Mutating a two-helix minibinder against 5-formyltetrahydrofolate cyclo-ligase

Target, from Truepera radiovictrix: MSSAQREKGRLRRWAKGVRAKLETAALSQRVVQHVLAWPTFGAAQHVLIYLAFGGELELGGLLEAAPHKTFYATRTGSDGALTVHPLGAGGELRRHPYGFLQPPPSAPTPPERIDLAFVPGLAFDPQGHRLGYGKGFYDRLLPQLRPGVAIVGVVPEALVVAQLPAERHDRRVTHLATERGLKPVL

Starting binder, 64 residues: SILEKITYLLNQIAYKLYKKKEKKVKKNGGTKKEIKKLKKFKKFLNEVFKKVVKALQKIEAKKQ

In silico complex, binder last:
Amino acid sequence: MSSAQREKGRLRRWAKGVRAKLETAALSQRVVQHVLAWPTFGAAQHVLIYLAFGGELELGGLLEAAPHKTFYATRTGSDGALTVHPLGAGGELRRHPYGFLQPPPSAPTPPERIDLAFVPGLAFDPQGHRLGYGKGFYDRLLPQLRPGVAIVGVVPEALVVAQLPAERHDRRVTHLATERGLKPVL
Amino acid sequence: SILEKITYLLNQIAYKLYKKKEKKVKKNGGTKKEIKKLKKFKKFLNEVFKKVVKALQKIEAKKQ
């Protein structure tokens, strides 16, 4: 295991500890309010979100406040690939064996349809690097989005670190959304 | 900012208009024709909202 991978492991453990102490519902409400005021969200029609799991900030308030937009979430396939599916048209959410919820099986939506994406992570840095759970799911999905689509890392402010290890993914997020606001990356 | 405040207000207006139309579709029995009207209205709202927001962004950018 490389020193960068050992540091990522330490950071993941630290981030999970910080996250366990946060008031997730309150922070989530603040993030949703910032997003609802964001002109890029106002202009978007096809919005990819994640279904929060494991103390992630919750974006369900967007679905409640903006039903005039079309929302999508991911499904995780047996090979670990993420596919994109509409929310609210296909029935009840289904539980994945790992415990998280996902939309029911349906014909996948081409990722090119997405105008705006919100992605989770354990930590982010101001340059838009993302520390994920180590499975590479979003690392394989994000390159499939059109160039120029805003990709928003959703994270508590406490989990924005100064710099993540040099091993970085091909596509950075373009913005960070925290309870303190929404900003483009540096 | 003023742009952010207007954007938030437009979301509230779009919500109210969409929910009113959705309720009417349900009252009319949710027929295939009525659902098609709702989908067209949804597309219309998003196109108008997008145009208004982009026009305001251009105005704000020129004043700077």

The site combines a largely nonpolar helical stretch of the target (Leu36, Ala37, Pro39, Gly42, Ala43) with loop residues Gln45, Pro67, His68 and Lys69. The binder's first helix runs from target Pro39 and Ala37 across to Pro67, and its second runs back from His68 to Pro39.

All structures and outcomes here come from computation, and none from measurement. Each mutant is made from, and compared with, the best design so far, called the reference.

1. Glu4 to Lys and Asn46 to Tyr. In the binder's first helix, Glu4 only grazes target Ala37. In the second, Asn46 rests against target Gln45 and hydrogen bonds to the His68 backbone. Carrying both mutations, the binder is predicted to be severely impaired in binding. No reliable pose emerges. Tyrosine may be too big for asparagine's spot, but the charge reversal at position 4 could equally be responsible.

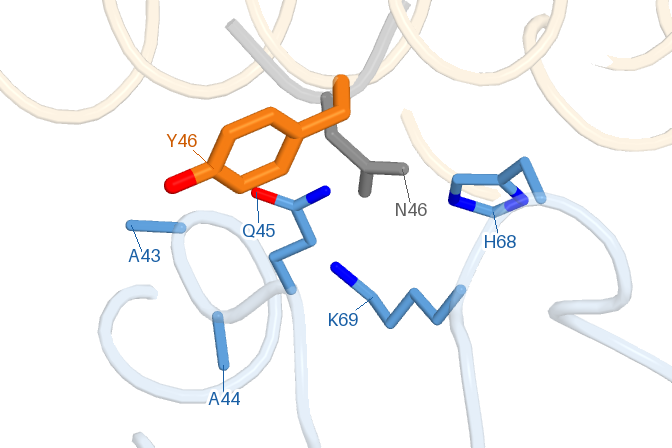
Asn46 to Tyr near target Gln45, His68 and Lys69, with the old side chain gray, the new one orange and target residues blue. The close-ups each come from a single predicted structure, whose polar contacts are dashed; a bond that most other predictions lack is treated as absent in the text.

2. Lys42 to Thr and Asn46 to Asp. Binder Lys42 lies against target His68 and Lys69, near Asn46's bond to the His68 backbone. Scored against the reference, this mutant's predicted binding is judged far worse, and its placement is uncertain. Aspartate has asparagine's shape but cannot donate a hydrogen bond to a backbone carbonyl. That may matter, as may threonine's shorter reach.

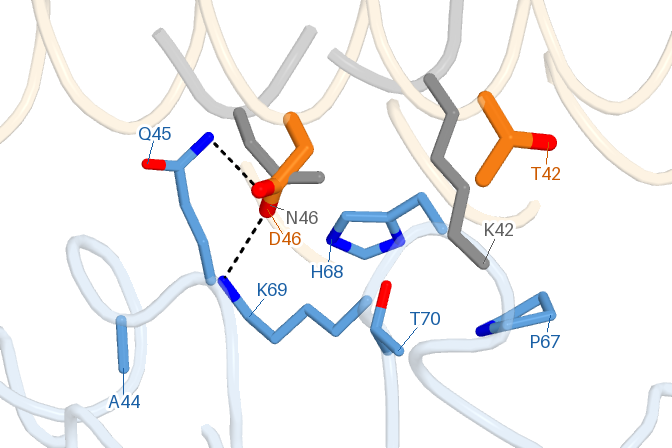
Asn46 to Asp and Lys42 to Thr beside target Gln45, His68 and Lys69.

3. Tyr15 to Gly and Asn46 to Pro. Binder Tyr15 covers target Ala65 and Pro67, while Asn46 holds the His68 backbone. The mutant is predicted to bind worse. Gly15 makes only glancing contact, and Pro46 keeps Gln45 but loses the hydrogen bond. Binder Tyr8 and Asn11 also lose their bonds to target Gln33 and His68, though new contacts appear, including one from binder Lys19 to the Glu64 backbone. Proline plausibly strains the second helix, but its effect can't be separated from glycine's.

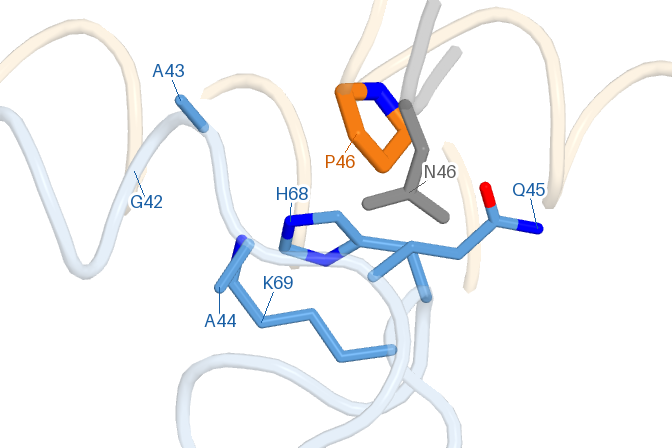
Asn46 to Pro among target Gln45, His68 and Lys69.

4. Leu3 to Arg and Tyr18 to Trp. Binder Leu3 sits on target Pro39, and Tyr18 on Pro67 and His68. In the model, the pair seems to diminish affinity sharply, leaving no dependable pose. Arginine brings charge to a nonpolar contact and tryptophan needs more room, so either end of the helix could be the trouble.

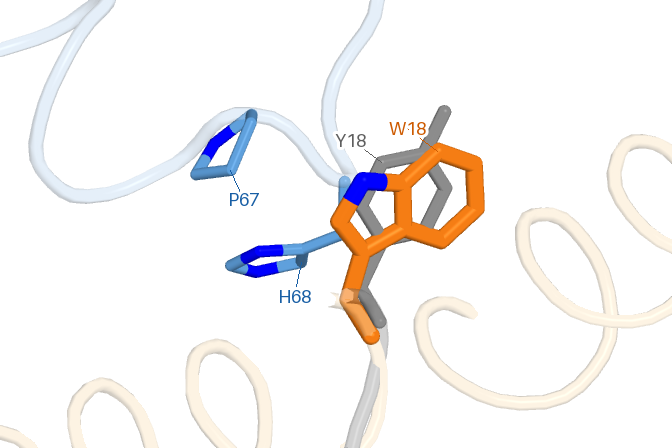
Tyr18 to Trp next to target Pro67 and His68.

5. Tyr8 to Phe and Leu45 to Val. Binder Tyr8 lies across target Gln33, Leu36 and Ala37 and hydrogen bonds to Gln33. Leu45 just brushes target His68. With these mutations, the binder is expected to grip the target worse. Phe8 keeps the packing without the hydrogen bond, and Val45 settles against His68. The missing hydroxyl could cost something, as could valine's weaker preference for helices.

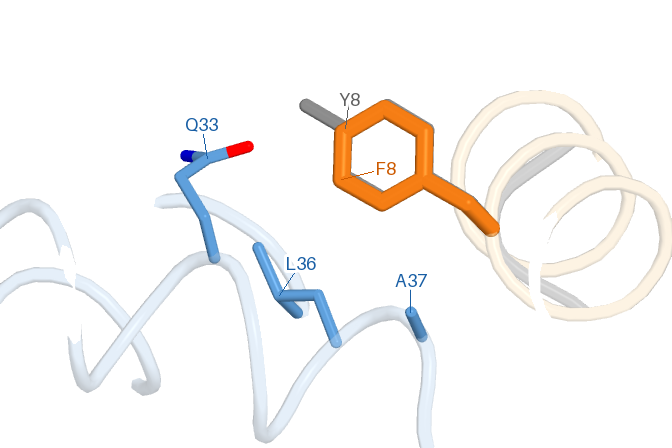
Tyr8 to Phe against target Gln33, Leu36 and Ala37.

6. Ala14 to Leu. This first-helix alanine touches target His68. The model estimates that the mutation leaves binding about where it was. Leu14 touches the same histidine, while binder Asn11 gains a bond to the Ala65 backbone and Val53 reaches Ala43. Apparently there is room for a larger side chain but little reward for it, so Ala14 stays.

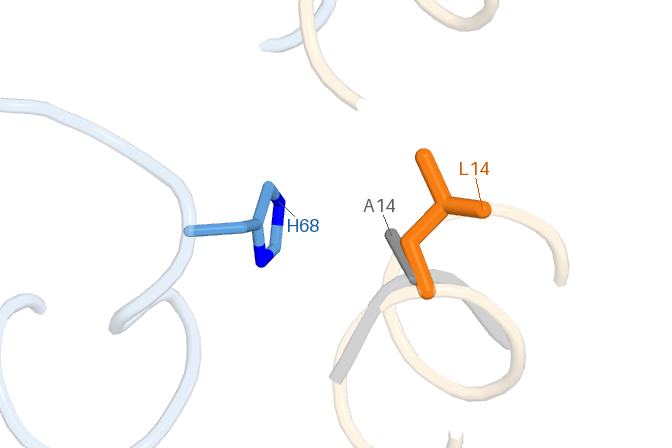
Ala14 to Leu beside target His68.

7. Gln12 to Met. This first-helix glutamine has no consistent contact with the target. Carrying methionine, the binder is essentially unchanged in predicted binding. Met12 finds no partner either, which probably explains the indifference, although binder Asn11 again picks up the Ala65 backbone. The reference stays.

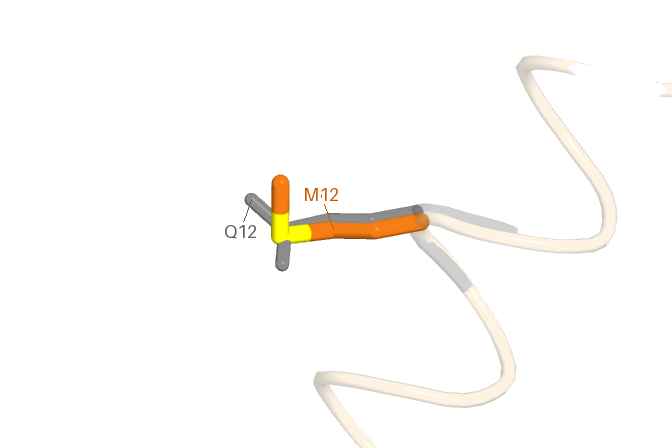
Gln12 to Met, with no target residue near enough to show.

8. Tyr8 to Gln and Asn11 to Leu. Binder Tyr8 spans target Gln33, Leu36 and Ala37, and Asn11 hydrogen bonds to His68 and the Leu36 backbone. The mutant's computed binding is judged equivalent to the reference's. Gln8 keeps only Ala37, while Leu11 gives up both hydrogen bonds and nestles against Leu36 and Phe41. New hydrophobic contact may offset the losses. Neither mutation is kept.

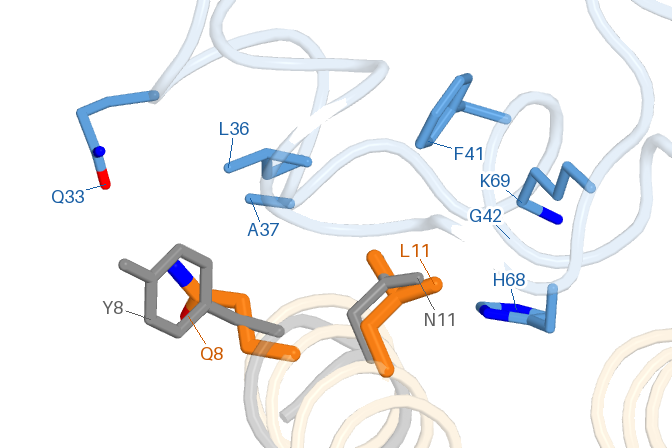
Asn11 to Leu and Tyr8 to Gln near target Gln33, Leu36, Ala37 and Phe41.

9. Glu4 to Asn. The binder's glutamate makes only that faint contact with target Ala37. This mutant is predicted to bind far worse, and the model cannot place it with confidence. The contacts don't explain so large an effect. Glutamate near a helix's N-terminus can stabilize it, so the role may be structural or electrostatic. Losing Glu4 could also have been enough to sink mutant 1.

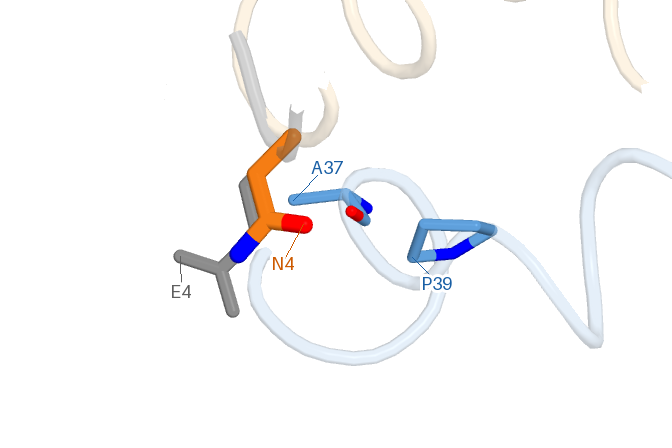
Glu4 to Asn near target Ala37 and Pro39.

10. Glu4 to Leu, Leu45 to Thr and Lys54 to Met. These binder residues skim target Ala37, His68 and Ala43, respectively. Together the mutations seem to diminish modelled affinity greatly, and no convincing pose remains. Leucine favors helices, so if position 4 is responsible, its lost charge is a likelier cause than helix preference alone. The other two mutations may contribute.

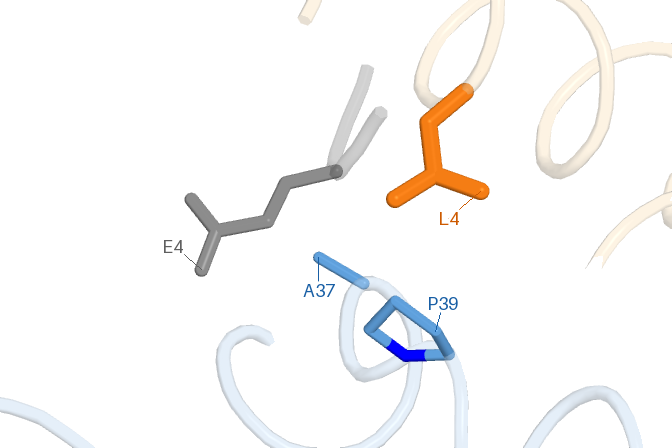
Glu4 to Leu, overlaid on the reference pose, near target Ala37 and Pro39.

11. Tyr15 to Leu and Leu45 to Phe. Binder Tyr15 rests on target Ala65 and Pro67, and Leu45 is at the fringe of His68. With this pair, the binder is predicted to grip worse. Leu15 keeps the same partners and Phe45 stays marginal, so the contacts offer no clear reason.

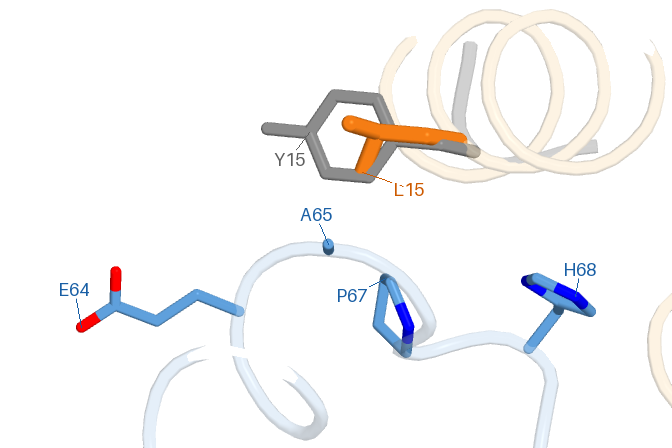
Tyr15 to Leu by target Ala65 and Pro67.

12. Lys43 to Asp. This second-helix lysine has no lasting contact with the target. The model estimates that the mutation boosts binding. Asp43 hydrogen bonds to target Gln45, whose amide is a natural donor for a carboxylate. That bond is the likely gain, and an acid may also ease repulsion in this lysine-rich helix. The mutant becomes the reference.

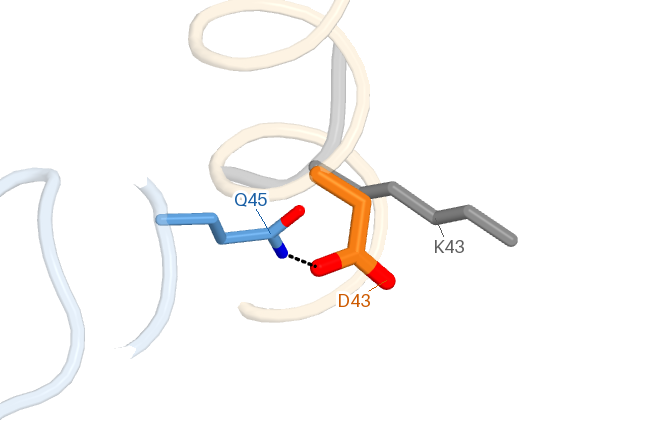
Lys43 to Asp beside target Gln45.

13. Thr7 to Val. In the current reference, binder Thr7 contacts target Ala37 and Pro39. Carrying valine, the binder is about unchanged in predicted binding. Val7 has the same partners, as you'd expect from its similar shape. Binder Gln57 gains contact with Pro39, while Asn46 loses a bond it had formed to target Lys69. The hydroxyl looks dispensable, but the reference keeps Thr7.

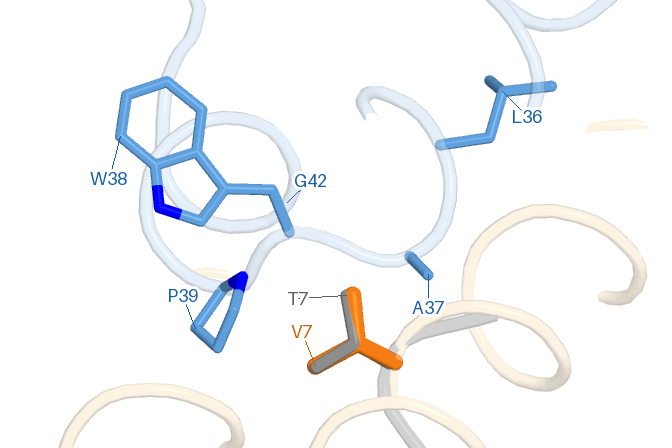
Thr7 to Val near target Ala37 and Pro39.

14. Thr7 to Val, Tyr8 to Phe and Tyr15 to Gly. Binder Thr7 touches target Ala37 and Pro39, Tyr8 bonds to Gln33 and lies on Leu36 and Ala37, and Tyr15 covers Ala65 and Pro67. Against the reference, predicted binding is judged better, and all three carry forward. Val7 keeps its partners, Phe8 lies along Gln33, Leu36 and Ala37, and the Gly15 backbone hydrogen bonds to His68. Binder Asn11 now also fits against Leu36, Phe41 and His68.

Removing the ring at 15 may let the helix sit closer, though no single mutation can be credited. Phe8 and Gly15 each appeared in a weaker mutant earlier, so their companions or the background evidently matter.

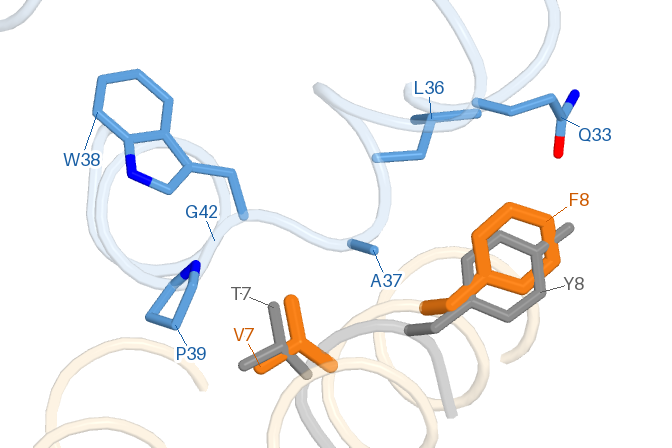
Thr7 to Val and Tyr8 to Phe over target Gln33, Leu36, Ala37 and Pro39.

15. Glu4 to Tyr, Gly15 to His and Leu45 to His. Binder Glu4 now rests on target Ala37, Gly15 bonds to His68, and Leu45 grazes that histidine. The mutant is expected to bind far worse. It adopts a different pose, with Tyr4 faintly touching Leu36 and Ala65, His15 on Ala43, and His45 off the target. Losing Glu4 or refilling the space at 15 might disfavor the original arrangement.

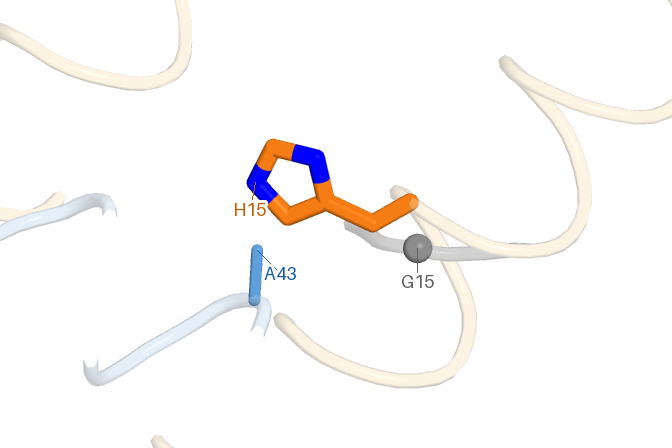
Gly15 to His near target Ala43, with the reference superposed on the mutant.

16. Lys19 to Glu, Glu22 to Ile and Asn46 to Thr. Binder Lys19 bonds to the target's Glu64 backbone and touches Pro67, while Glu22 has no regular partner. Asn46 contacts Gln45 and bonds to Lys69 and the His68 backbone. The set seems to cut computed affinity drastically, with no trustworthy pose. Glu19 would put an acid near target Glu64, and Thr46 may be too short for asparagine's bonds.

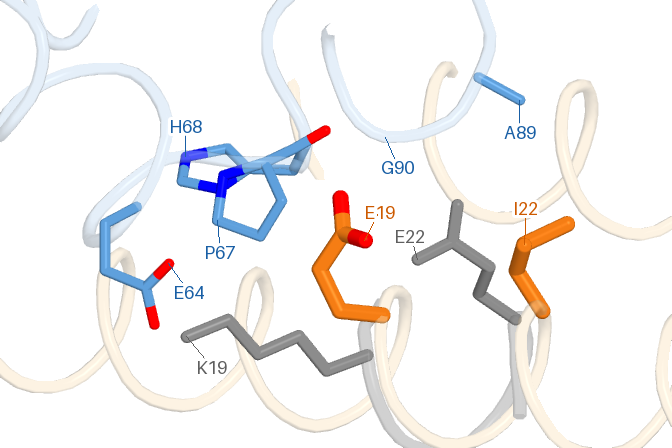
Lys19 to Glu and Glu22 to Ile, overlaid on the reference pose, near target Glu64, Pro67 and His68.

17. Phe8 to Met, Asn11 to Lys and Ala14 to Leu. Binder Phe8 covers target Gln33, Leu36 and Ala37. Asn11 sits among Leu36, Phe41 and His68 with two hydrogen bonds, and Ala14 touches His68. With these mutations, the predicted grip is far worse and the pose unresolved. Leu14 was tolerated earlier, as were Gln8 and Leu11, so my main suspect is lysine's charge in a snug, partly hydrophobic spot.

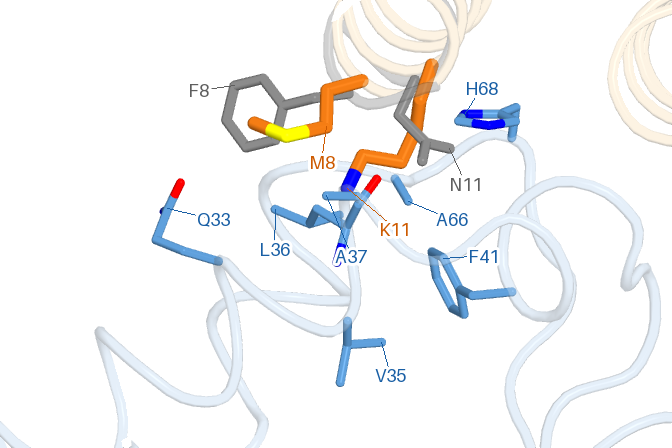
Asn11 to Lys and Phe8 to Met, overlaid on the reference pose, near target Leu36, Ala37, Phe41 and His68.

18. Gln12 to Met and Phe49 to Ala. Binder Gln12 still has no firm partner, and Phe49, in the second helix, lies on target Gly42. The model estimates that the pair boosts binding, and both are kept. Met12 brushes Ala65, Ala49 only skims Gly42, and binder Val53 now reaches that glycine. Phe8 loses Gln33, and Asn11 loses His68. Met12 alone was neutral in an earlier background, which suggests, without proving, that trimming the ring lets the second helix settle better.

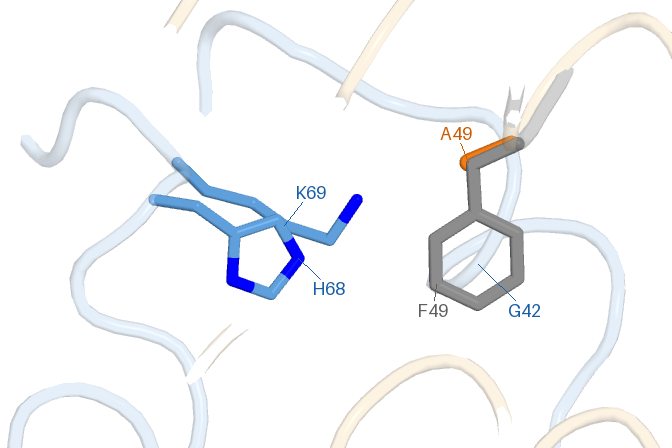
Phe49 to Ala near target Gly42, His68 and Lys69.

Mutant 18 is the best design overall, with a confidently modelled interface and far better predicted binding than the start. It carries Thr7 to Val, Tyr8 to Phe, Gln12 to Met, Tyr15 to Gly, Lys43 to Asp and Phe49 to Ala.

Final binder: SILEKIVFLLNMIAGKLYKKKEKKVKKNGGTKKEIKKLKKFKDFLNEVAKKVVKALQKIEAKKQ

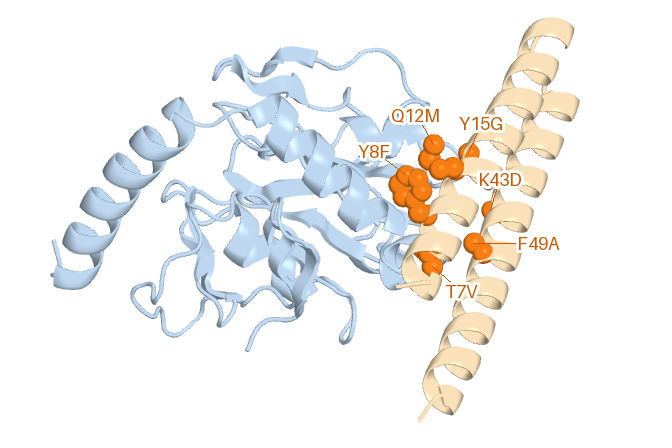
The final complex, with the target pale blue, the binder pale orange and side chains that differ from the start as orange spheres.

So what does this target want? The predictions favor nonpolar side chains over its Leu36, Ala37 and Pro39 patch, supplied by binder Leu3, Val7, Phe8 and Val53. Position 11 takes a compact, uncharged residue against target Leu36 and Phe41. Around target Pro67 and His68, the favored design keeps binder Tyr18, Lys19 and Lys42, with hydrogen bonds from Asn46 and the Gly15 backbone. Asp43, facing target Gln45, is the one gain shown by a single mutation. Small residues at 15 and 49 are favored in the combinations that were kept.

The predictions argue most directly against replacing binder Glu4, despite its modest contact. Every mutant that changes Asn46 or Leu45 also fares worse, although always with other mutations present. With the same caveat, avoid positive charge at binder positions 3 and 11 and negative charge at 19.